# A nanobody against a Deinococcus sigma-70 region 2 domain protein

The surface this nanobody covers is mostly helical, with nonpolar and aromatic side chains, several arginines and a short loop. It belongs to a Deinococcus protein containing an RNA polymerase sigma-70 region 2 domain. All structures and outcomes here come from a structural model, so they are plausible predictions that no experiment has checked.

Target sequence: MEQDLRDIFRDPSSDQALQDSAILLQGLADGDEAALCLLHRQYAGQLLTLAMRQGLSNPEQAVEDAFMLMYRSAGCFTRCALEPSIWIIGMAFWHFRRMRSDSVGSP

Starting nanobody: QVQLVESGGGLVQAGGSLRLSCTASGRTSDLFSMAWFRQAPGKEREFLATVLLELDITYYMDSVKGRFTISRDKGKNTVYLQMDSLKPEDTAVYYCTALRAGDEGTDYWGQGTQVTVSS

Modelled complex:
Amino acid sequence: MEQDLRDIFRDPSSDQALQDSAILLQGLADGDEAALCLLHRQYAGQLLTLAMRQGLSNPEQAVEDAFMLMYRSAGCFTRCALEPSIWIIGMAFWHFRRMRSDSVGSP
Amino acid sequence: QVQLVESGGGLVQAGGSLRLSCTASGRTSDLFSMAWFRQAPGKEREFLATVLLELDITYYMDSVKGRFTISRDKGKNTVYLQMDSLKPEDTAVYYCTALRAGDEGTDYWGQGTQVTVSS
């Protein structure tokens, strides 16, 4: 499933040449820290908003921890059969929900 | 470890409906998602639907969208597959799967349950 980047470069005015989240997630699964950096730049703002809405005490740290969770979990991306953006947001939100439950001091 | 037990399979007439269940037990707190796959004789395993457990977000393959519905019972660690408008080509062994977050994507599989759709 390697992308044919020649088609992306043929039509730069349509902006289909932008980095595909699937390519970045595959890079993450391969241990490519540059892919992690690019994913962070693309999603961190949206994830910070979600973390703040969950009422977390340290939403910035929660976002960083979520990217590390994605890094550790990236090998399962294709088995989840989800669109890349949904997988990324889903993993982060899953993490935020669990942090919120733990910080409420469940019995 | 996680054990997955499917139930609800059987024989049904074309056009009919069937509801599969899958219950997860054991170390279930880190499960990220549960999903349904099927495998017909001589064919490759086919993904059908998934649900993200904490979020209740669902996703379906186009081939079953509109006919199959995945749902869950959060209190019981149980996931369902409601299958409507069944066709003979839906005949397969149906598998429940689960994915654990953060552990290199460890996945678990049930034993499978047979669904047979007669014309």
């Amino acid at each position: 499933m390697e992308q044919d980047l020649r088609d992306i470069f043929r039509d730069p005015s349509s902006d289909q040449a932008l980095q595909d989240s699937a390519i970045l997630l595959q890079g993450l699964a391969d241990g490519d820290e540059a892919a992690l950096c690019l994913l962070h730049r693309q999603y961190a703002g949206q994830l910070l908003t979600l973390a703040m809405r969950q009422g977390l005490s340290n939403p910035e740290q929660a976002v960083e921890d979520a990217f590390m969770l994605m890094y550790r979990s990236a090998g399962c991306f294709t088995r989840c059969a989800l669109e890349p953006s949904i997988w990324i947001i889903g993993m982060a939100f899953w993490h935020f929900r669990r942090m919120r439950s733990d910080s409420v001091g469940s019995p | 470890q996680v054990q997955l037990v499917e139930s609800g399979g059987g024989l049904v007439q074309a056009g009919g409906s069937l509801r599969l269940s899958c219950t997860a037990s054991g170390r279930t707190s880190d499960l990220f998602s549960m999903a349904w796959f099927r495998q017909a004789p001589g064919k490759e395993r086919e993904f059908l639907a998934t649900v993200l457990l904490e979020l209740d977000i669902t996703y379906y393959m186009d081939s079953v969208k509109g006919r199959f519905t995945i749902s869950r019972d959060k209190g019981k660690n149980t996931v369902y597959l409601q299958m409507d408008s069944l066709k003979p080509e839906d005949t397969a062994v149906y598998y429940c799967t689960a994915l654990r977050a953060g552990d290199e994507g460890t996945d678990y599989w049930g034993q499978g349950t047979q669904v047979t759709v007669s014309s």

Numbering is sequential along each chain and follows no antibody scheme. Initially, the binder's CDR1 meets target Gly90, Met91, Trp94 and Arg98, CDR2 spans from target Ala81 to Trp94, and CDR3 runs past target Arg72, Ser73, Cys76 and Arg79. Each variant is compared with the baseline, the best design so far, and only improvements are carried forward.

## 1. E54M and A101L

The E54M/A101L variant probably binds the target about as well as the baseline. In CDR2, Met54 keeps glutamate's contact with target Trp94 and adds Arg97 and Arg98. In CDR3, Leu101 extends alanine's reach from target Trp94 to Trp87 and Met91. Binder Ser29 and Asp30 lose their polar links to target Arg98, which may offset the extra packing.

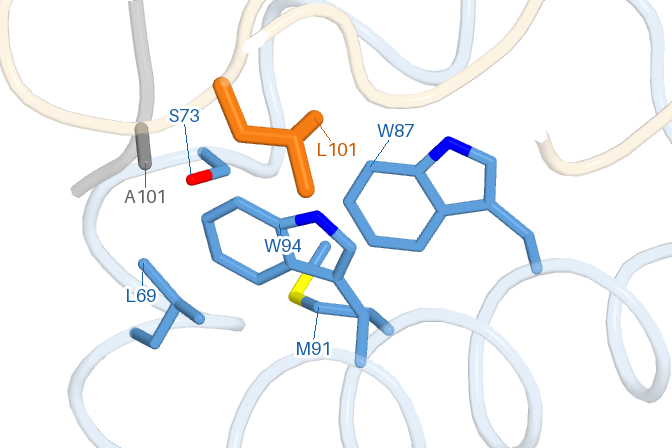
A101L near target Trp87, Met91 and Trp94, with the old side chain gray, the new one orange and target residues blue. Only one of the repeated predictions is pictured each time, with dashes for its possible hydrogen bonds; the text goes by what most predictions agree on, which may be fewer bonds.

## 2. F32L and Y59N

Computed against the baseline, F32L with Y59N is negative for binding. In the baseline, CDR1's Phe32 rests against target Gly90, Met91 and Trp94, and CDR2's Tyr59 against target Ala81 and Leu82. The variant cannot be placed reliably, so its contacts are unknown, and either lost ring could be responsible.

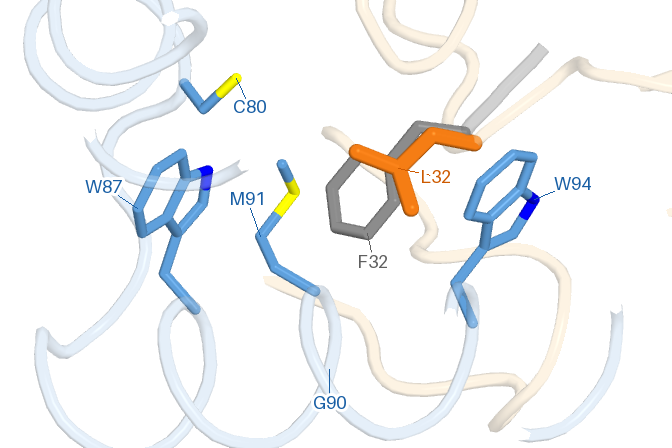
F32L near target Gly90, Met91 and Trp94.

## 3. A101P

Under A101P, interaction with the target is predicted to be favoured. Alanine meets only target Trp94, whereas proline also reaches Leu69 and Met91. Its compact ring probably fills this nonpolar spot while restraining the CDR3 backbone. Although binder Asp30 loses its salt bridge to target Arg98, Pro101 enters the baseline.

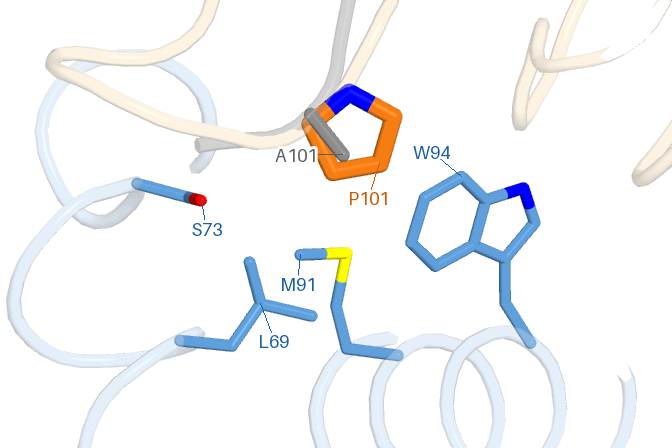
A101P near target Leu69, Met91 and Trp94.

## 4. L52P and Y59F

Where L52P and Y59F are made, predicted affinity is preserved. In CDR2, Pro52 sits against target Leu82, which leucine only grazes. Phe59, lacking tyrosine's hydroxyl, keeps target Leu82 and Ile86 but loses Glu83. Binder Glu54 gains a salt bridge to target Arg97 while Pro101 leaves target Leu69, so gains and losses may cancel.

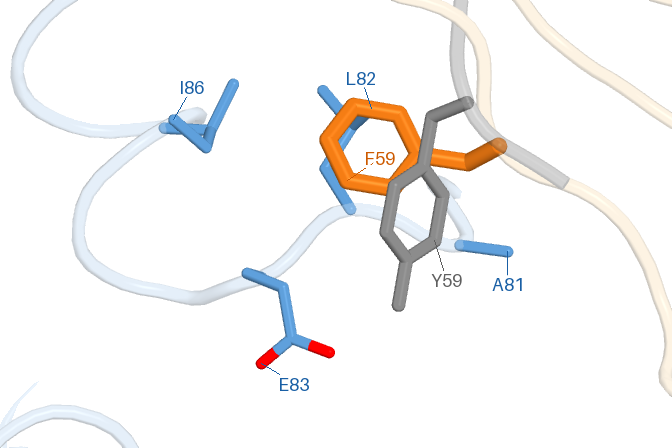
Y59F near target Leu82, Glu83 and Ile86.

## 5. L31R and F32M

The L31R/F32M variant probably binds far worse. Baseline Leu31 only brushes target Trp94, and no trustworthy placement emerges for the variant. Flexible methionine may be a poor replacement for the flat Phe32 ring, or Arg31 may be repelled by the target's arginines.

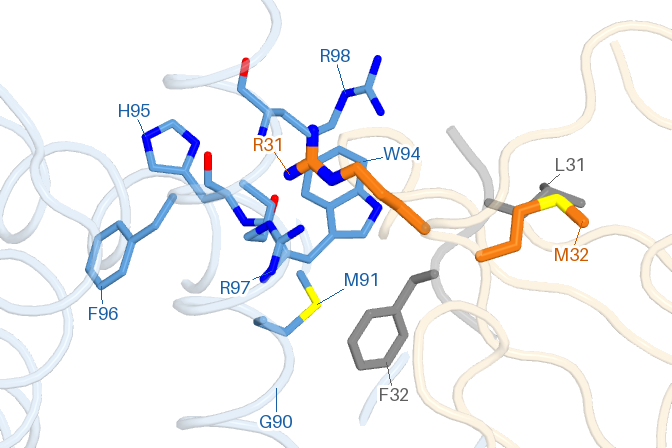
L31R and F32M near target Met91, Trp94 and Arg98, with the variant laid onto the earlier design's pose.

## 6. D30F and F32L

For D30F with F32L, the computed outcome is negative for binding. Asp30 lies only loosely against target Trp94 and Arg98, whereas Phe30 contacts Trp94 and hydrogen-bonds to it through the backbone. Leu32 keeps phenylalanine's partners, but binder Glu104 loses its backbone hydrogen bond to target Arg72. Leu32 now features in two weaker predictions, though never alone.

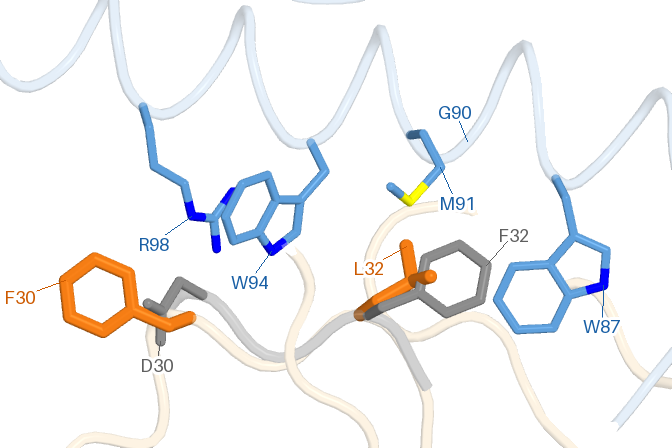
D30F and F32L near target Met91, Trp94 and Arg98, with the old binder laid onto the new pose.

## 7. F32W and G105Y

With F32W and G105Y, interaction is expected to be disfavoured. Trp32 adds target Leu82 and Trp87 and donates a hydrogen bond to the Gly90 backbone. In CDR3, Tyr105 meets target Ser73 and Cys76 but gives up glycine's backbone hydrogen bond to Arg79. Binder Glu104 also loses its bond to target Arg72, and Asp107 its packing against target Arg79, suggesting a disturbed loop.

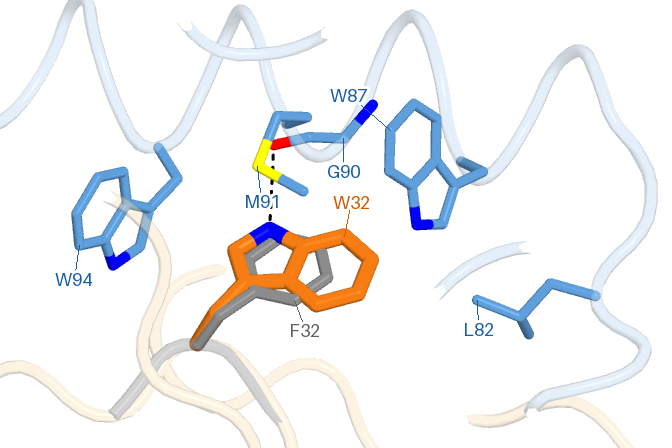
F32W near target Leu82, Trp87 and Gly90, with the old binder laid onto the new pose.

## 8. S33N and L99F

Where S33N and L99F are made, modelled affinity climbs. In CDR1, Asn33 grazes target Cys80, where serine has no lasting contact. In CDR3, the broader Phe99 covers target Ser73 as well as leucine's partner, Cys76.

Binder Phe32 gains target Trp87, and binder Asp30 bonds to target Trp94 and Arg98. These gains apparently outweigh the loss of backbone hydrogen bonds from binder Gly102, Glu104 and Gly105. Both substitutions join the baseline, with neither tested alone.

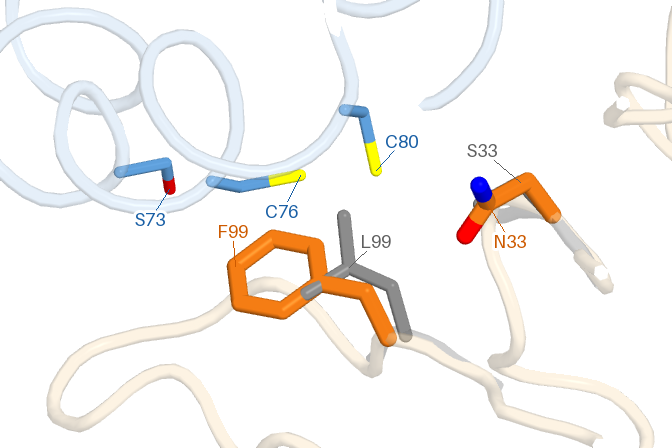
S33N and L99F near target Ser73, Cys76 and Cys80, with the old binder laid onto the new pose.

## 9. P101M

The P101M variant probably binds far worse. Proline nestles among target Leu69, Met91 and Trp94, while the methionine variant has no dependable modelled position. Both residues are nonpolar, so proline's shape or backbone restraint is likely what matters.

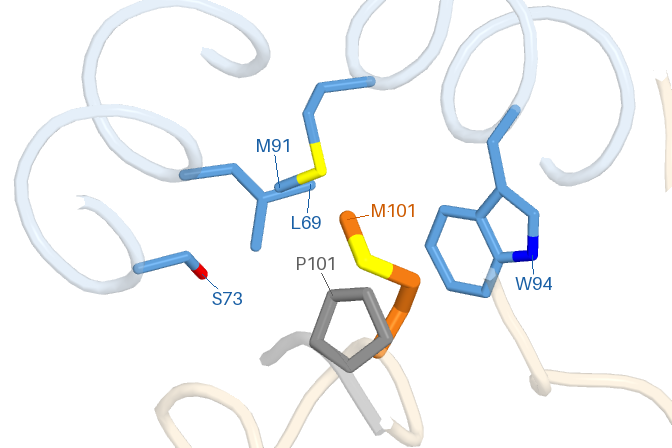
P101M near target Leu69, Met91 and Trp94.

## 10. E54D and Y59S

Computed against the baseline, E54D with Y59S is positive for binding. The shorter Asp54 keeps target Phe93 and the salt bridge to Arg97, but loses Trp94 and Arg98. Ser59 retains target Leu82 and drops Glu83, while binder Ile57 gains target Ile86. Smaller side chains may let CDR2 settle better, though the contacts do not clearly explain the gain. Both are carried forward.

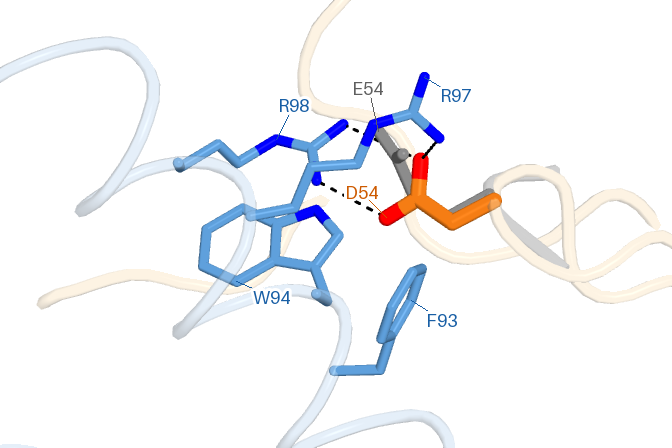
E54D near target Phe93, Trp94, Arg97 and Arg98.

## 11. R100E and G105P

Under R100E and G105P, interaction is predicted to be essentially unaffected. Binder position 100 has no persistent target contact with either charge. Pro105 meets target Arg72 where glycine now touches nothing steadily, but without evident benefit.

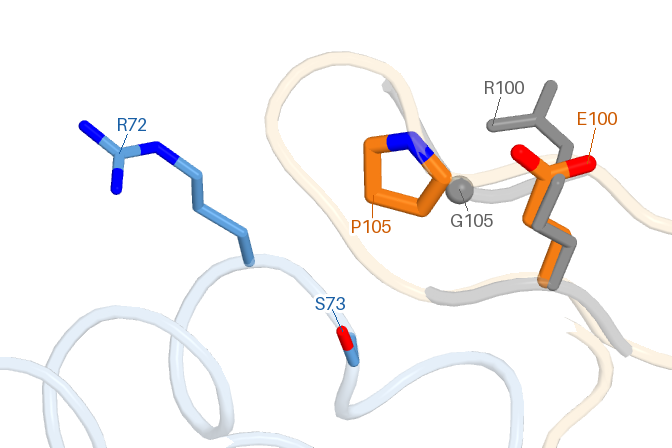
R100E and G105P near target Arg72 and Ser73.

## 12. D56G

Where D56G is made, predicted affinity holds steady. Neither residue at this CDR2 position engages the target consistently, which probably makes the side chain dispensable.

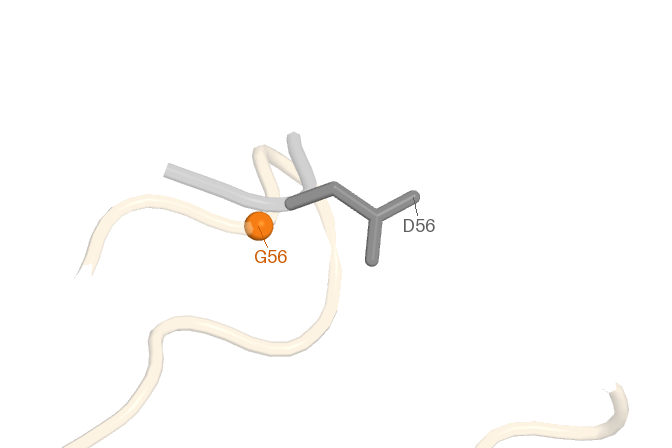
D56G, with no target residue close enough to be drawn.

## 13. D54E and P101L

The D54E/P101L variant probably binds far worse. Glu54 reproduces aspartate's contacts, whereas Leu101 keeps target Met91 and Trp94 but loses Leu69. Binder Asp103 loses its salt bridge to target Arg72, and binder Phe99 and framework Phe47 leave target Ser73 and Cys80, respectively. Leucine seemed tolerable in place of alanine, but may be unable to support CDR3 as proline does.

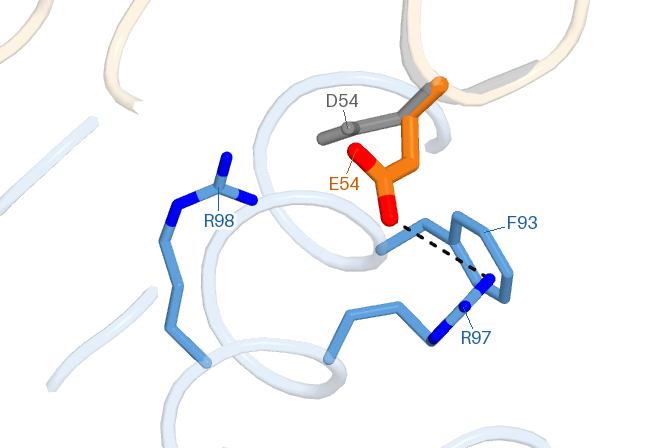
D54E near target Phe93, Arg97 and Arg98, with the old binder laid onto the new pose.

## 14. D54E and G102P

For D54E with G102P, the computed outcome is flat for binding. Glu54 gains target Trp94 but loses the Arg97 salt bridge. Pro102 presses against target Arg72, which glycine only skims, and binder Asp103 trades its salt bridge to that arginine for a backbone hydrogen bond. Since D54E is tolerated here, P101L is the likelier cause of the preceding drop.

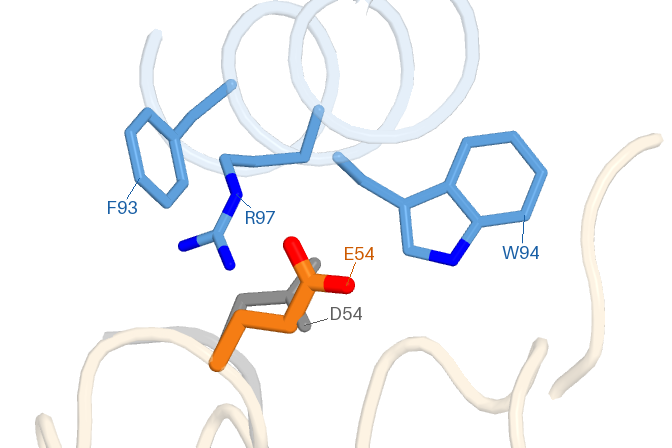
D54E near target Phe93, Trp94 and Arg97, with the old binder laid onto the new pose.

## 15. D54L and P101F

With D54L and P101F, interaction is expected to be strongly disfavoured. Leu54 still meets target Phe93 and Arg97 but cannot form a salt bridge. Phe101 adds target Ser73 and Trp87 to proline's partners, yet binder Phe32, Phe99 and Asp103 lose links to target Cys76, Ser73 and Arg72, respectively. The larger ring may gain its contacts by displacing its neighbours.

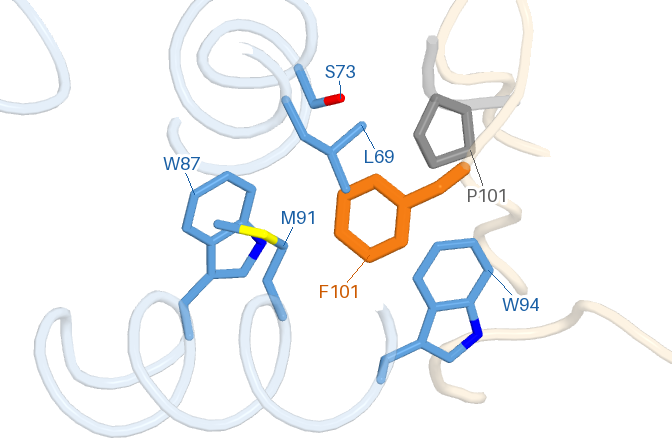
P101F near target Leu69, Ser73, Trp87, Met91 and Trp94.

## 16. F32W

Where F32W is made alone, modelled affinity is preserved. Tryptophan keeps all of phenylalanine's partners, adding target Leu82 and a hydrogen bond to the Gly90 backbone. The site appears to accept either aromatic, which points toward G105Y as the liability in variant 7, although that baseline differed.

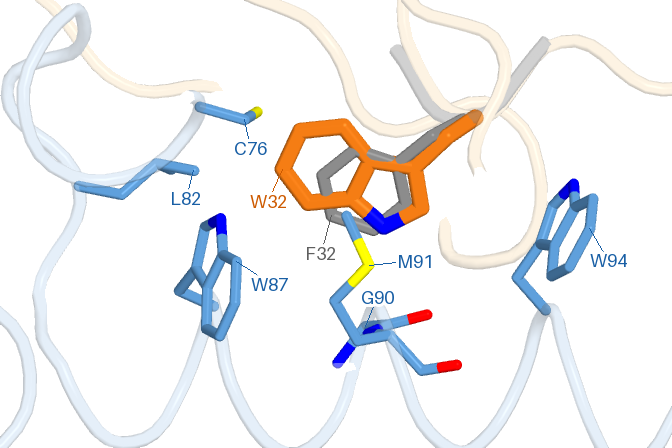
F32W near target Leu82, Trp87, Gly90 and Trp94.

## 17. F32E

The F32E variant probably binds far worse. Glutamate still reaches target Gly90, Met91 and Trp94 but loses Cys76 and Trp87. Burying a carboxylate among these largely nonpolar residues, with no positive partner, is likely costly.

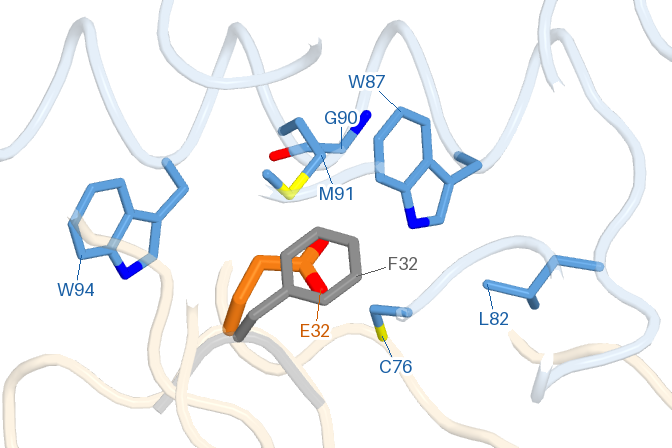
F32E near target Cys76, Trp87, Met91 and Trp94.

## 18. I57F and P101I

Computed against the baseline, I57F with P101I is strongly negative for binding. Phe57 keeps isoleucine's contact with target Ile86, and Ile101 keeps proline's partners. However, binder Phe47 leaves target Cys80, and the salt bridge from binder Asp103 to target Arg72 breaks again. This resembles other replacements of Pro101, though I57F may contribute.

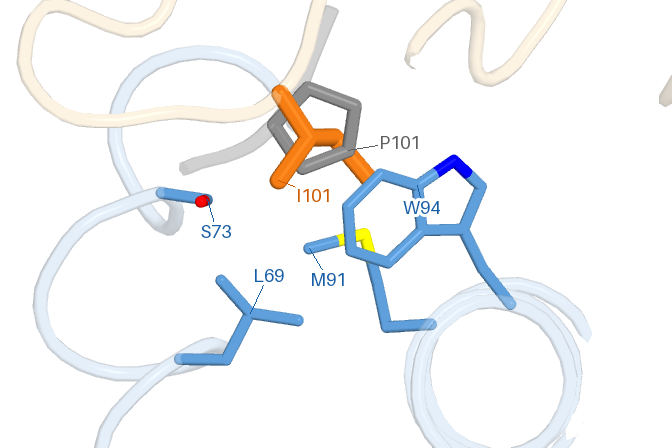
P101I near target Leu69, Met91 and Trp94.

## 19. F32N and P101F

Under F32N and P101F, interaction is predicted to be disfavoured. The binder shifts, leaving small, polar Asn32 only glancing off target Trp94 and Arg97. Phe101 loses target Leu69 and moves onto Leu82 and Gly90, perhaps partly replacing the missing Phe32 ring. Binder Asn33 gains a hydrogen bond to the target's Cys80 backbone, but binder Asp30 loses its bond to target Trp94.

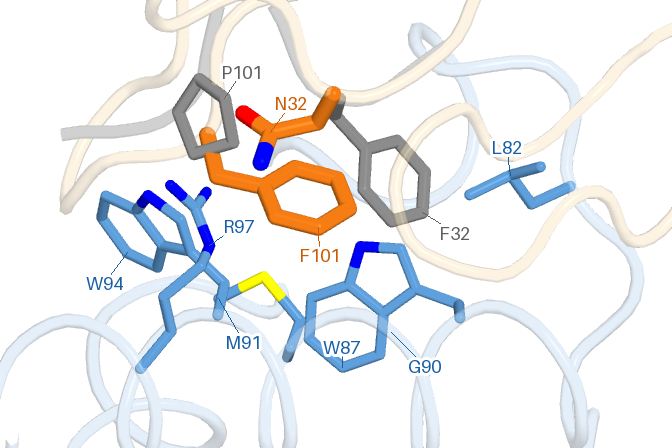
F32N and P101F near target Leu82, Gly90 and Trp94, with the old binder laid onto the new pose.

## What this target wants

The best design is variant 10, carrying S33N, E54D, Y59S, L99F and A101P. It is predicted to bind far better than the starting nanobody, with a confidently modelled interface.

Final nanobody: QVQLVESGGGLVQAGGSLRLSCTASGRTSDLFNMAWFRQAPGKEREFLATVLLDLDITSYMDSVKGRFTISRDKGKNTVYLQMDSLKPEDTAVYYCTAFRPGDEGTDYWGQGTQVTVSS

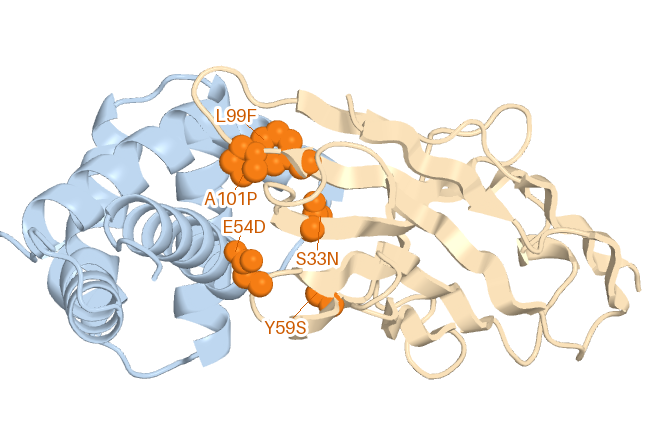
The final complex, with the target pale blue, the binder pale orange and side chains that differ from the start as orange spheres.

The predictions favour a nonpolar centre around target Met91 and Trp94, met by phenylalanine or tryptophan at binder position 32 and proline at 101. Binder Phe99, introduced together with Asn33, covers target Ser73 and Cys76. Binder Phe47, Thr50, Leu52, Leu55, Ile57 and Ser59 extend the interface over target Cys80, Ala81, Leu82, Ile86 and Phe93.

At the rim, the favoured design pairs binder Asp30, Asp54, Asp103 and Asp107 with target Arg98, Arg97, Arg72 and Arg79, respectively, although individual salt bridges can be traded away. Binder positions 56 and 100 appear permissive.

The predictions argue against a charged or non-aromatic residue at 32, against exchanging Pro101 for a larger hydrophobic residue, and tentatively against tyrosine at 105. On this surface, extra contacts seem to help only when the surrounding loops remain well seated.